# Tuning a helical minibinder against an EthD family reductase

The target, an EthD family reductase from Neobacillus: MAKVHAIISTPSNQEEFDKYYFGVHIPMGEKLPHLKKLSIQKVVGTNYTMENLYIVTELEYENIELLQESLASDIGCKVRGDVQNLSEFLPKPPVIVITD

The starting design, a 65-residue minibinder: SILAKAGVELMLILDNFFLMAGRAFKESKSPEEFLRELRRLYREAAEQMREVMREAAEKLRREAQ

Predicted complex (target, then binder):
Amino acid sequence: MAKVHAIISTPSNQEEFDKYYFGVHIPMGEKLPHLKKLSIQKVVGTNYTMENLYIVTELEYENIELLQESLASDIGCKVRGDVQNLSEFLPKPPVIVITD
Amino acid sequence: SILAKAGVELMLILDNFFLMAGRAFKESKSPEEFLRELRRLYREAAEQMREVMREAAEKLRREAQ
């Protein structure tokens, strides 16, 4: 099982970020090929970091090969490219963690 | 596979490069400052990509033994 974890810093304008994220970005992500599950989890707390974090979004794939194929697809390129639009609402770009 | 993992790592490096290059364009106070920042970002990305490829090649050699 392979996952993408997108860790989102607390937005400067949460209402406008939520509108874009849940209205534009996430629907685009739901179309990713090979995607088994998309989950969004609100951050309750953190430790040992200076970061103020808001959301962790997880994309689940059967394996790393299908994850790579998904991210390299046309839809994958659009989702990855859309991070620059998300970053306009954020003090820092999303942290992307890939696990296998 | 080793290649799939390397492909993912390369995509992340390039995504960061393009994001940071776009920020440098918006935030630089002169074309000279922008080009200096762009060169720095390129050199960092290139070094990271070389390391990903070197490690993948080494893993492939070990797997073939």

The site on the target combined helical residues, including Ile64, Glu65, Leu67, Gln68, Leu71, Ala72, Arg80, Gln84 and Glu88, with strand residues Ile96 and Ile98 and loop residues Pro93 and Asp100. The binder laid its first helix along this mixed hydrophobic and polar surface.

All structures and effects on binding described here came from computational prediction, not from experiments. Each round applied mutations to the best binder so far, the incumbent, and compared the variant with it.

## Round 1: Met11→Ile

The predicted effect was positive, and this variant became the incumbent. In the binder's first helix, Met11 had touched target Gln68, Leu71, Ala72 and Arg80, and Ile11 kept all but Gln68. A compact, branched side chain may have filled this largely nonpolar spot with less flexibility to lose than methionine.

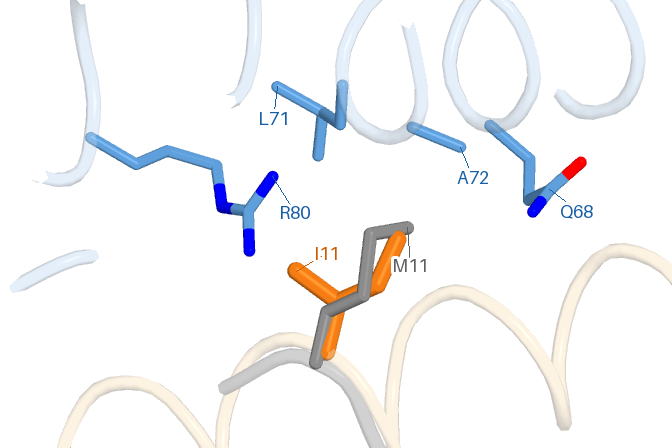
Met11→Ile beside target Gln68, Leu71, Ala72 and Arg80, with the old side chain gray, the new one orange and target residues blue. In every panel, a dashed line is a polar contact in that particular model; some don't hold up in repeat predictions, and the text doesn't count them.

## Round 2: Val8→Leu

The predicted effect was neutral, so valine stayed. Leu8 added target Ile64 and Leu67 to valine's contacts with Gln68 and Ile98, and binder Leu12 reached Ile98 too. However, binder Lys5 lost the salt bridge it made to target Asp100 in the incumbent, which may have offset the extra packing.

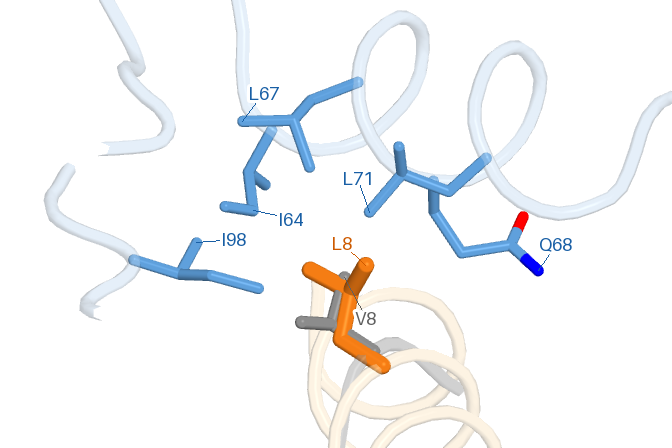
Val8→Leu among target Ile64, Leu67, Gln68, Leu71 and Ile98.

## Round 3: Arg43→Glu

This charge reversal made no appreciable predicted difference and was not kept. Position 43 lay in the binder's second helix, where neither side chain made steady contact with the target.

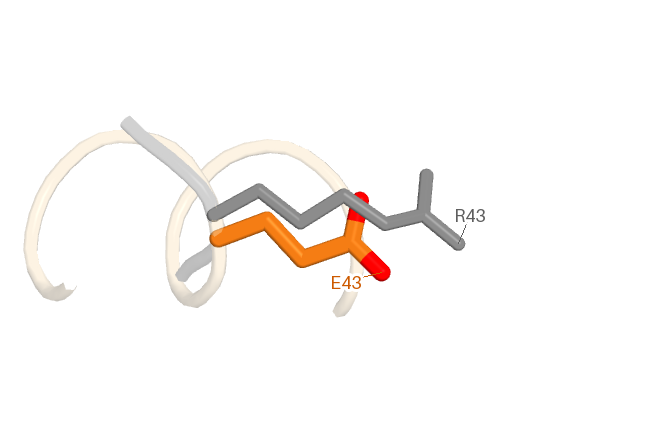
Arg43→Glu, with no target residue near enough to draw.

## Round 4: Met20→Leu

The predicted effect was strongly negative. Neither residue at this first-helix position held a steady target contact, so the contacts did not explain the loss. Even a conservative swap needed checking.

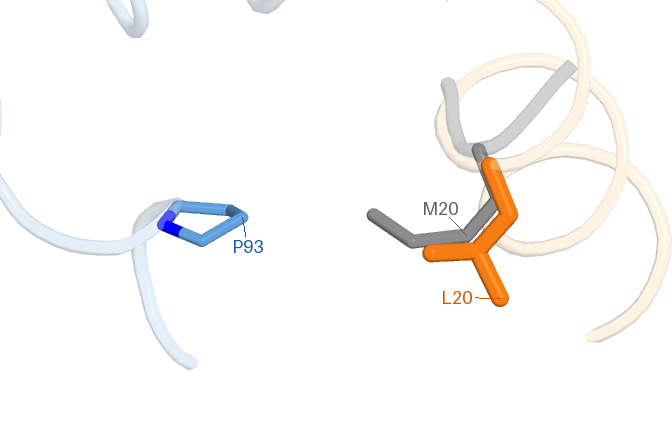
Met20→Leu near target Pro93.

## Round 5: Lys5→Tyr/Val8→Ile/Leu12→Ala/Asp15→Asn

Together these had a large negative predicted effect. Tyr5 and Asn15 replaced salt bridges to target Asp100 and Arg80 with hydrogen bonds. Ala12 lost leucine's packing against target Ile96, and binder Leu19 lost Gln84. Ile8 gained target Ile64 and Leu67, but weaker charge pairing and lost packing elsewhere plausibly outweighed that.

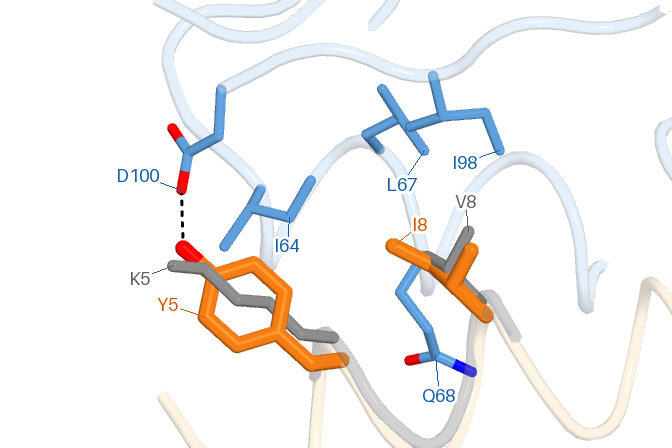
Val8→Ile and Lys5→Tyr with target Ile64, Leu67, Gln68, Ile98 and Asp100.

## Round 6: Val8→Ile/Leu12→Asp/Leu19→Val

The predicted effect was sharply negative, and the binder could not be placed reliably. In the incumbent, Leu12 had rested on target Ile96, and Leu19 on Gln84 and Pro93. Putting a carboxylate against a hydrophobic strand residue was a likely cost, although it was not tested alone.

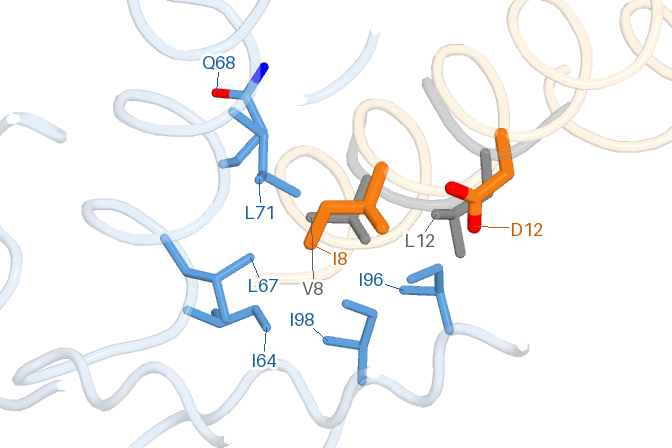
Val8→Ile and Leu12→Asp near target Ile64, Leu67, Ile96 and Ile98.

## Round 7: Leu12→Glu/Leu19→Val/Met20→His/Lys26→Tyr

This set was strongly negative in the prediction and gave no dependable binding mode. It put an acid where leucine had met target Ile96, removed the charge that paired with target Glu88, and altered the sensitive Met20. Any of these could have contributed.

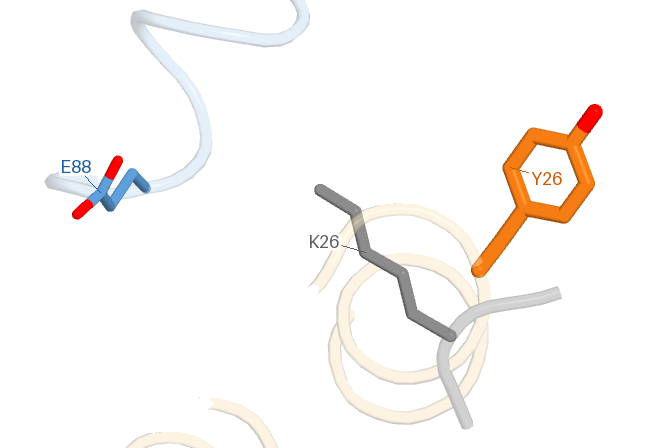
Lys26→Tyr beside target Glu88.

## Round 8: Ser1→His/Ala4→Phe/Leu19→Tyr

The predicted effect was negative. His1 touched target Ile64 but gave up serine's hydrogen bonds to Glu65. Phe4 exchanged target Ile64 for Gln68, while Tyr19 kept Pro93 and traded Gln84 for a hydrogen bond to Ser87. The rings found new partners, but apparently not enough to repay the old ones.

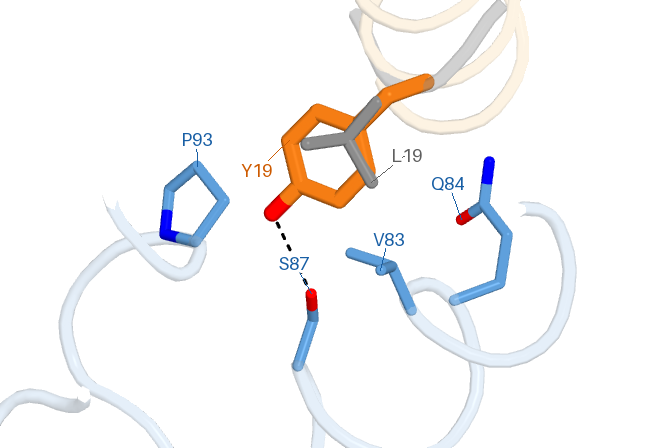
Leu19→Tyr with target Val83, Gln84, Ser87 and Pro93.

## Round 9: Gly7→Ser/Leu19→Val/Arg43→Glu/Ala46→Met

The net predicted effect was neutral, and the incumbent stood. Ser7 hydrogen-bonded to target Gln68, which glycine had only grazed. Meanwhile, the shorter Val19 kept target Pro93 but lost Gln84, and binder Ile11 lost Leu71 and Ala72. Gains and losses may have cancelled, with second-helix positions 43 and 46 making no steady target contact.

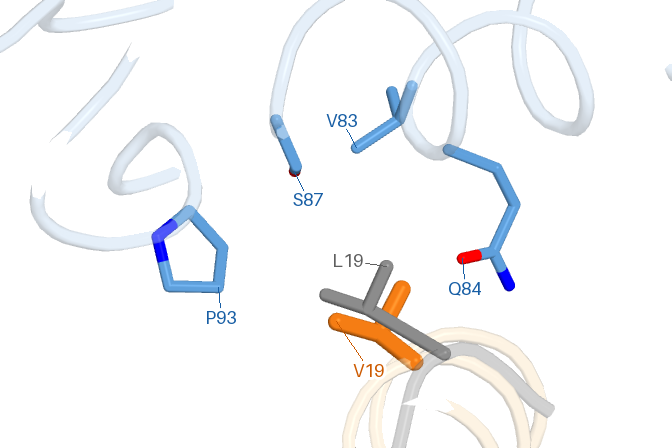
Leu19→Val with target Val83, Gln84, Ser87 and Pro93.

## Round 10: Ser1→Ala/Ala4→Leu/Lys5→Gln/Leu19→Glu

A strongly negative predicted effect followed, with the binder's placement left uncertain. The mutations removed the hydroxyl that bonded to target Glu65 and the charge that paired with Asp100. They also added bulk beside target Ile64 and an acid near Pro93, so both ends of the interface were probably disturbed.

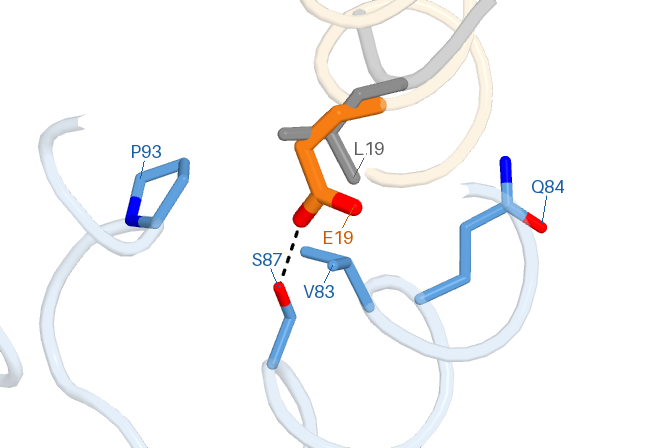
Leu19→Glu near target Val83, Gln84, Ser87 and Pro93.

## Round 11: Ser1→Asn/Ile11→Met/Phe18→Lys/Met49→Phe

Here the predicted effect was negative. Asn1 retained only the backbone hydrogen bond to target Glu65, Lys18 newly touched target Gln84, and Phe49 stayed off the interface. Met11 regained target Gln68, but this reversed the gain from round 1 and likely explained part of the decline.

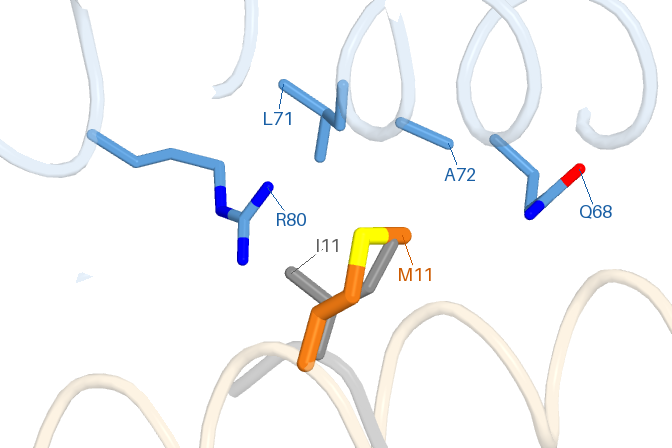
Ile11→Met beside target Gln68, Leu71, Ala72 and Arg80.

## Round 12: Ser1→Gly/Gly7→Ser/Val8→Ile/Arg43→Glu

The predicted effect was positive, and the whole set passed into the new incumbent. Gly1 kept the backbone hydrogen bond to target Glu65 despite losing serine's side-chain bond. Ser7 hydrogen-bonded to target Gln68, which binder Ala4 now touched too. Ile8 added target Ile64 and Leu67, while Glu43 remained away from the target.

Fuller hydrophobic packing beside a new polar contact was a plausible explanation. Still, Ser7 and Ile8 had each appeared in variants that failed to improve, so neither could take the credit alone.

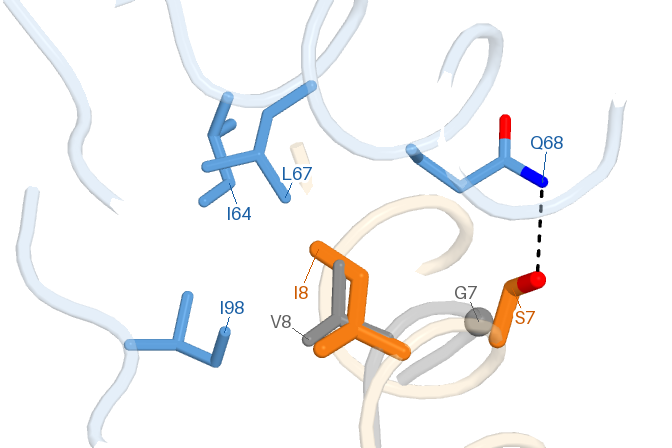
Val8→Ile and Gly7→Ser with target Ile64, Leu67, Gln68 and Ile98.

## Round 13: Ile8→Gln/Ile11→Asp/Arg23→Tyr

The predicted effect was heavily negative, and no trustworthy complex emerged. Ile8 and Ile11 had covered target Ile64, Leu67, Leu71, Ala72 and Ile98, while Arg23 had touched Pro93. Burying polar groups on that hydrophobic surface would strip them of water, a likely penalty even with target Arg80 near Asp11.

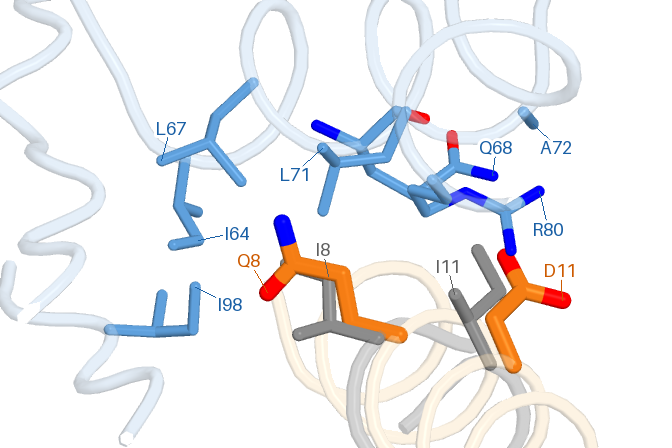
Ile8→Gln and Ile11→Asp, laid onto the earlier design's pose, near target Ile64, Leu67, Leu71, Arg80 and Ile98.

## Round 14: Lys5→Arg/Glu9→Arg/Tyr42→Arg

These had a positive predicted effect and were all carried forward. Lys5 had been touching only target Ile64 in the incumbent, whereas Arg5 added a salt bridge to Asp100, perhaps through its longer reach. Binder Arg23 loosened from target Pro93. Positions 9 and 42 had no steady target contacts before or after, though an indirect contribution remained possible.

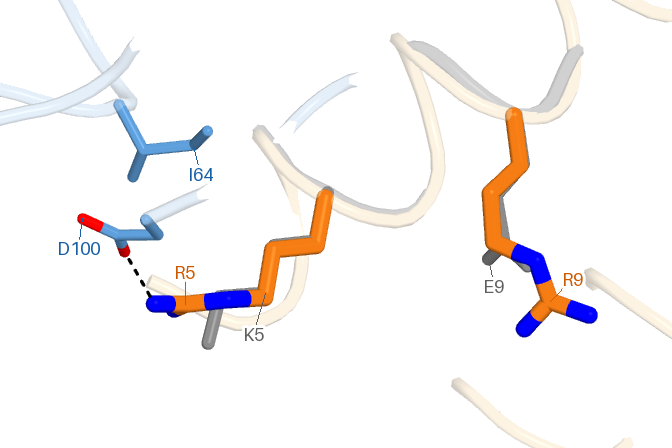
Lys5→Arg and Glu9→Arg with target Ile64 and Asp100.

## Round 15: Ala4→Ile/Arg5→Gln/Leu19→Lys

The prediction showed a large negative effect. Ile4 touched the same target residues as alanine, but Gln5 lost both Ile64 and the Asp100 salt bridge, and Lys19 lost Gln84. Binder Gly1 also released target Glu65, and Ile11 released Ala72, suggesting that the helix sat less snugly.

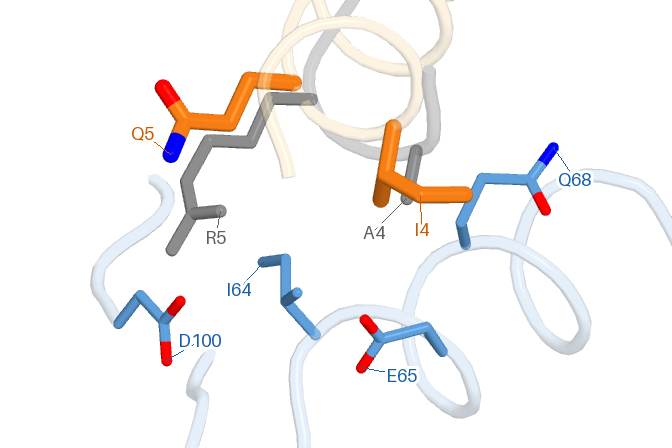
Ala4→Ile and Arg5→Gln with target Ile64, Glu65, Gln68 and Asp100.

## Round 16: Ala4→Tyr/Arg5→Lys/Arg23→Ser/Lys26→His

This combination had a strongly negative predicted effect. Lys5 preserved the salt bridge to target Asp100, but both it and Tyr4 lost Ile64. His26 gave up the salt bridge to target Glu88, and Ser23 made no steady contact. The helix probably lost support at both ends.

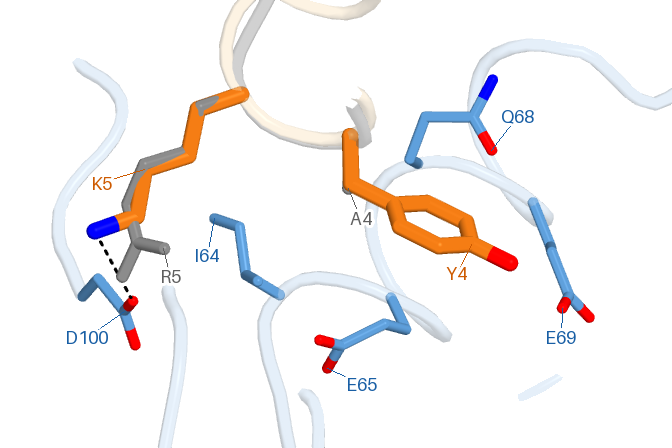
Ala4→Tyr and Arg5→Lys with target Ile64, Glu65, Gln68 and Asp100.

## Round 17: Ala4→Glu/Met20→Phe/Arg23→Met/Lys26→Tyr

The predicted effect came out negative. Glu4 lost target Ile64 and sat close to the like-charged Glu65, while Tyr26 lost the Glu88 salt bridge. Phe20 leaned on target Pro93, which methionine had only brushed, and Met23 made no steady contact. Poorer electrostatics may have outweighed the added packing.

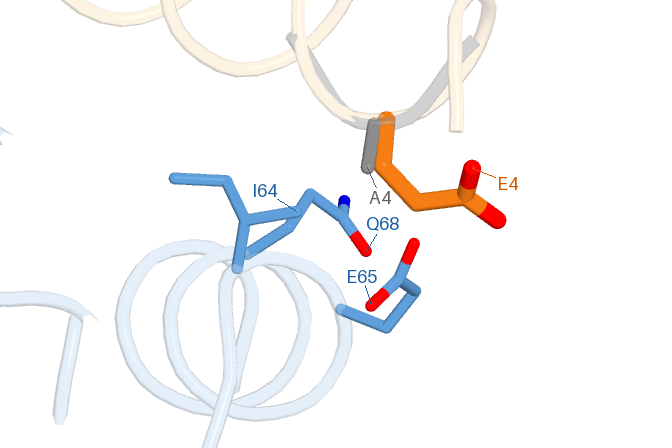
Ala4→Glu beside target Ile64, Glu65 and Gln68.

## Round 18: Arg23→Asn

The predicted effect was essentially nil, and arginine stayed. Asn23 dropped a marginal contact with target Pro93, while binder Ile11 regained target Leu71. Position 23 appeared to contribute little in this design.

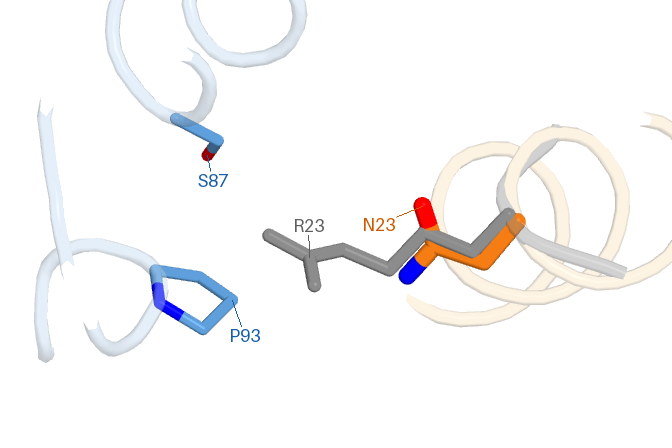
Arg23→Asn near target Ser87 and Pro93.

## The final design

The best design overall came from round 14 and carried Ser1→Gly/Lys5→Arg/Gly7→Ser/Val8→Ile/Glu9→Arg/Met11→Ile/Tyr42→Arg/Arg43→Glu. It was predicted to be far better than the start, with a confidently modelled interface.

Its sequence: GILARASIRLILILDNFFLMAGRAFKESKSPEEFLRELRRLREEAAEQMREVMREAAEKLRREAQ

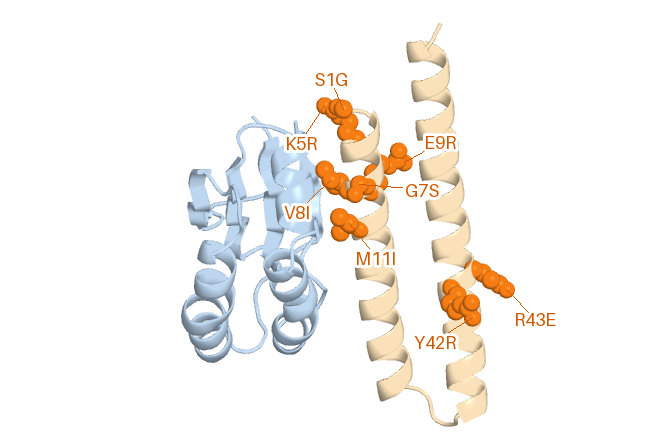
The final complex, with the target pale blue, the binder pale orange and side chains that differ from the start as orange spheres.

## What this target wants from a binder

The predictions favored a helix with a hydrophobic centre. Binder Ile8 covered target Ile64, Leu67, Leu71 and Ile98, while Ile11 met Ala72 and Arg80. Isoleucine over methionine at position 11 was the only gain isolated by a single mutation. Further along, Leu19 rested on target Gln84 and Pro93, and no variant replacing it improved.

Around this centre, the predictions favored complementary charges: binder Arg5 with target Asp100, Asp15 with Arg80, and Lys26 with Glu88. Near the binder's N terminus, small residues fitted well, with the Gly1 backbone bonding to target Glu65, Ala4 against Ile64, and Ser7 bonding to Gln68.

The predictions disfavored polar or acidic residues at binder positions 8, 11 and 12, charges at 19, anything larger than alanine at 4, and removal of the paired charges, although this evidence came from combined mutations. They also favored keeping Leu12 and Met20, even though neither held a steady target contact in the final model. Positions 23 and 43 tolerated the single substitutions tried there.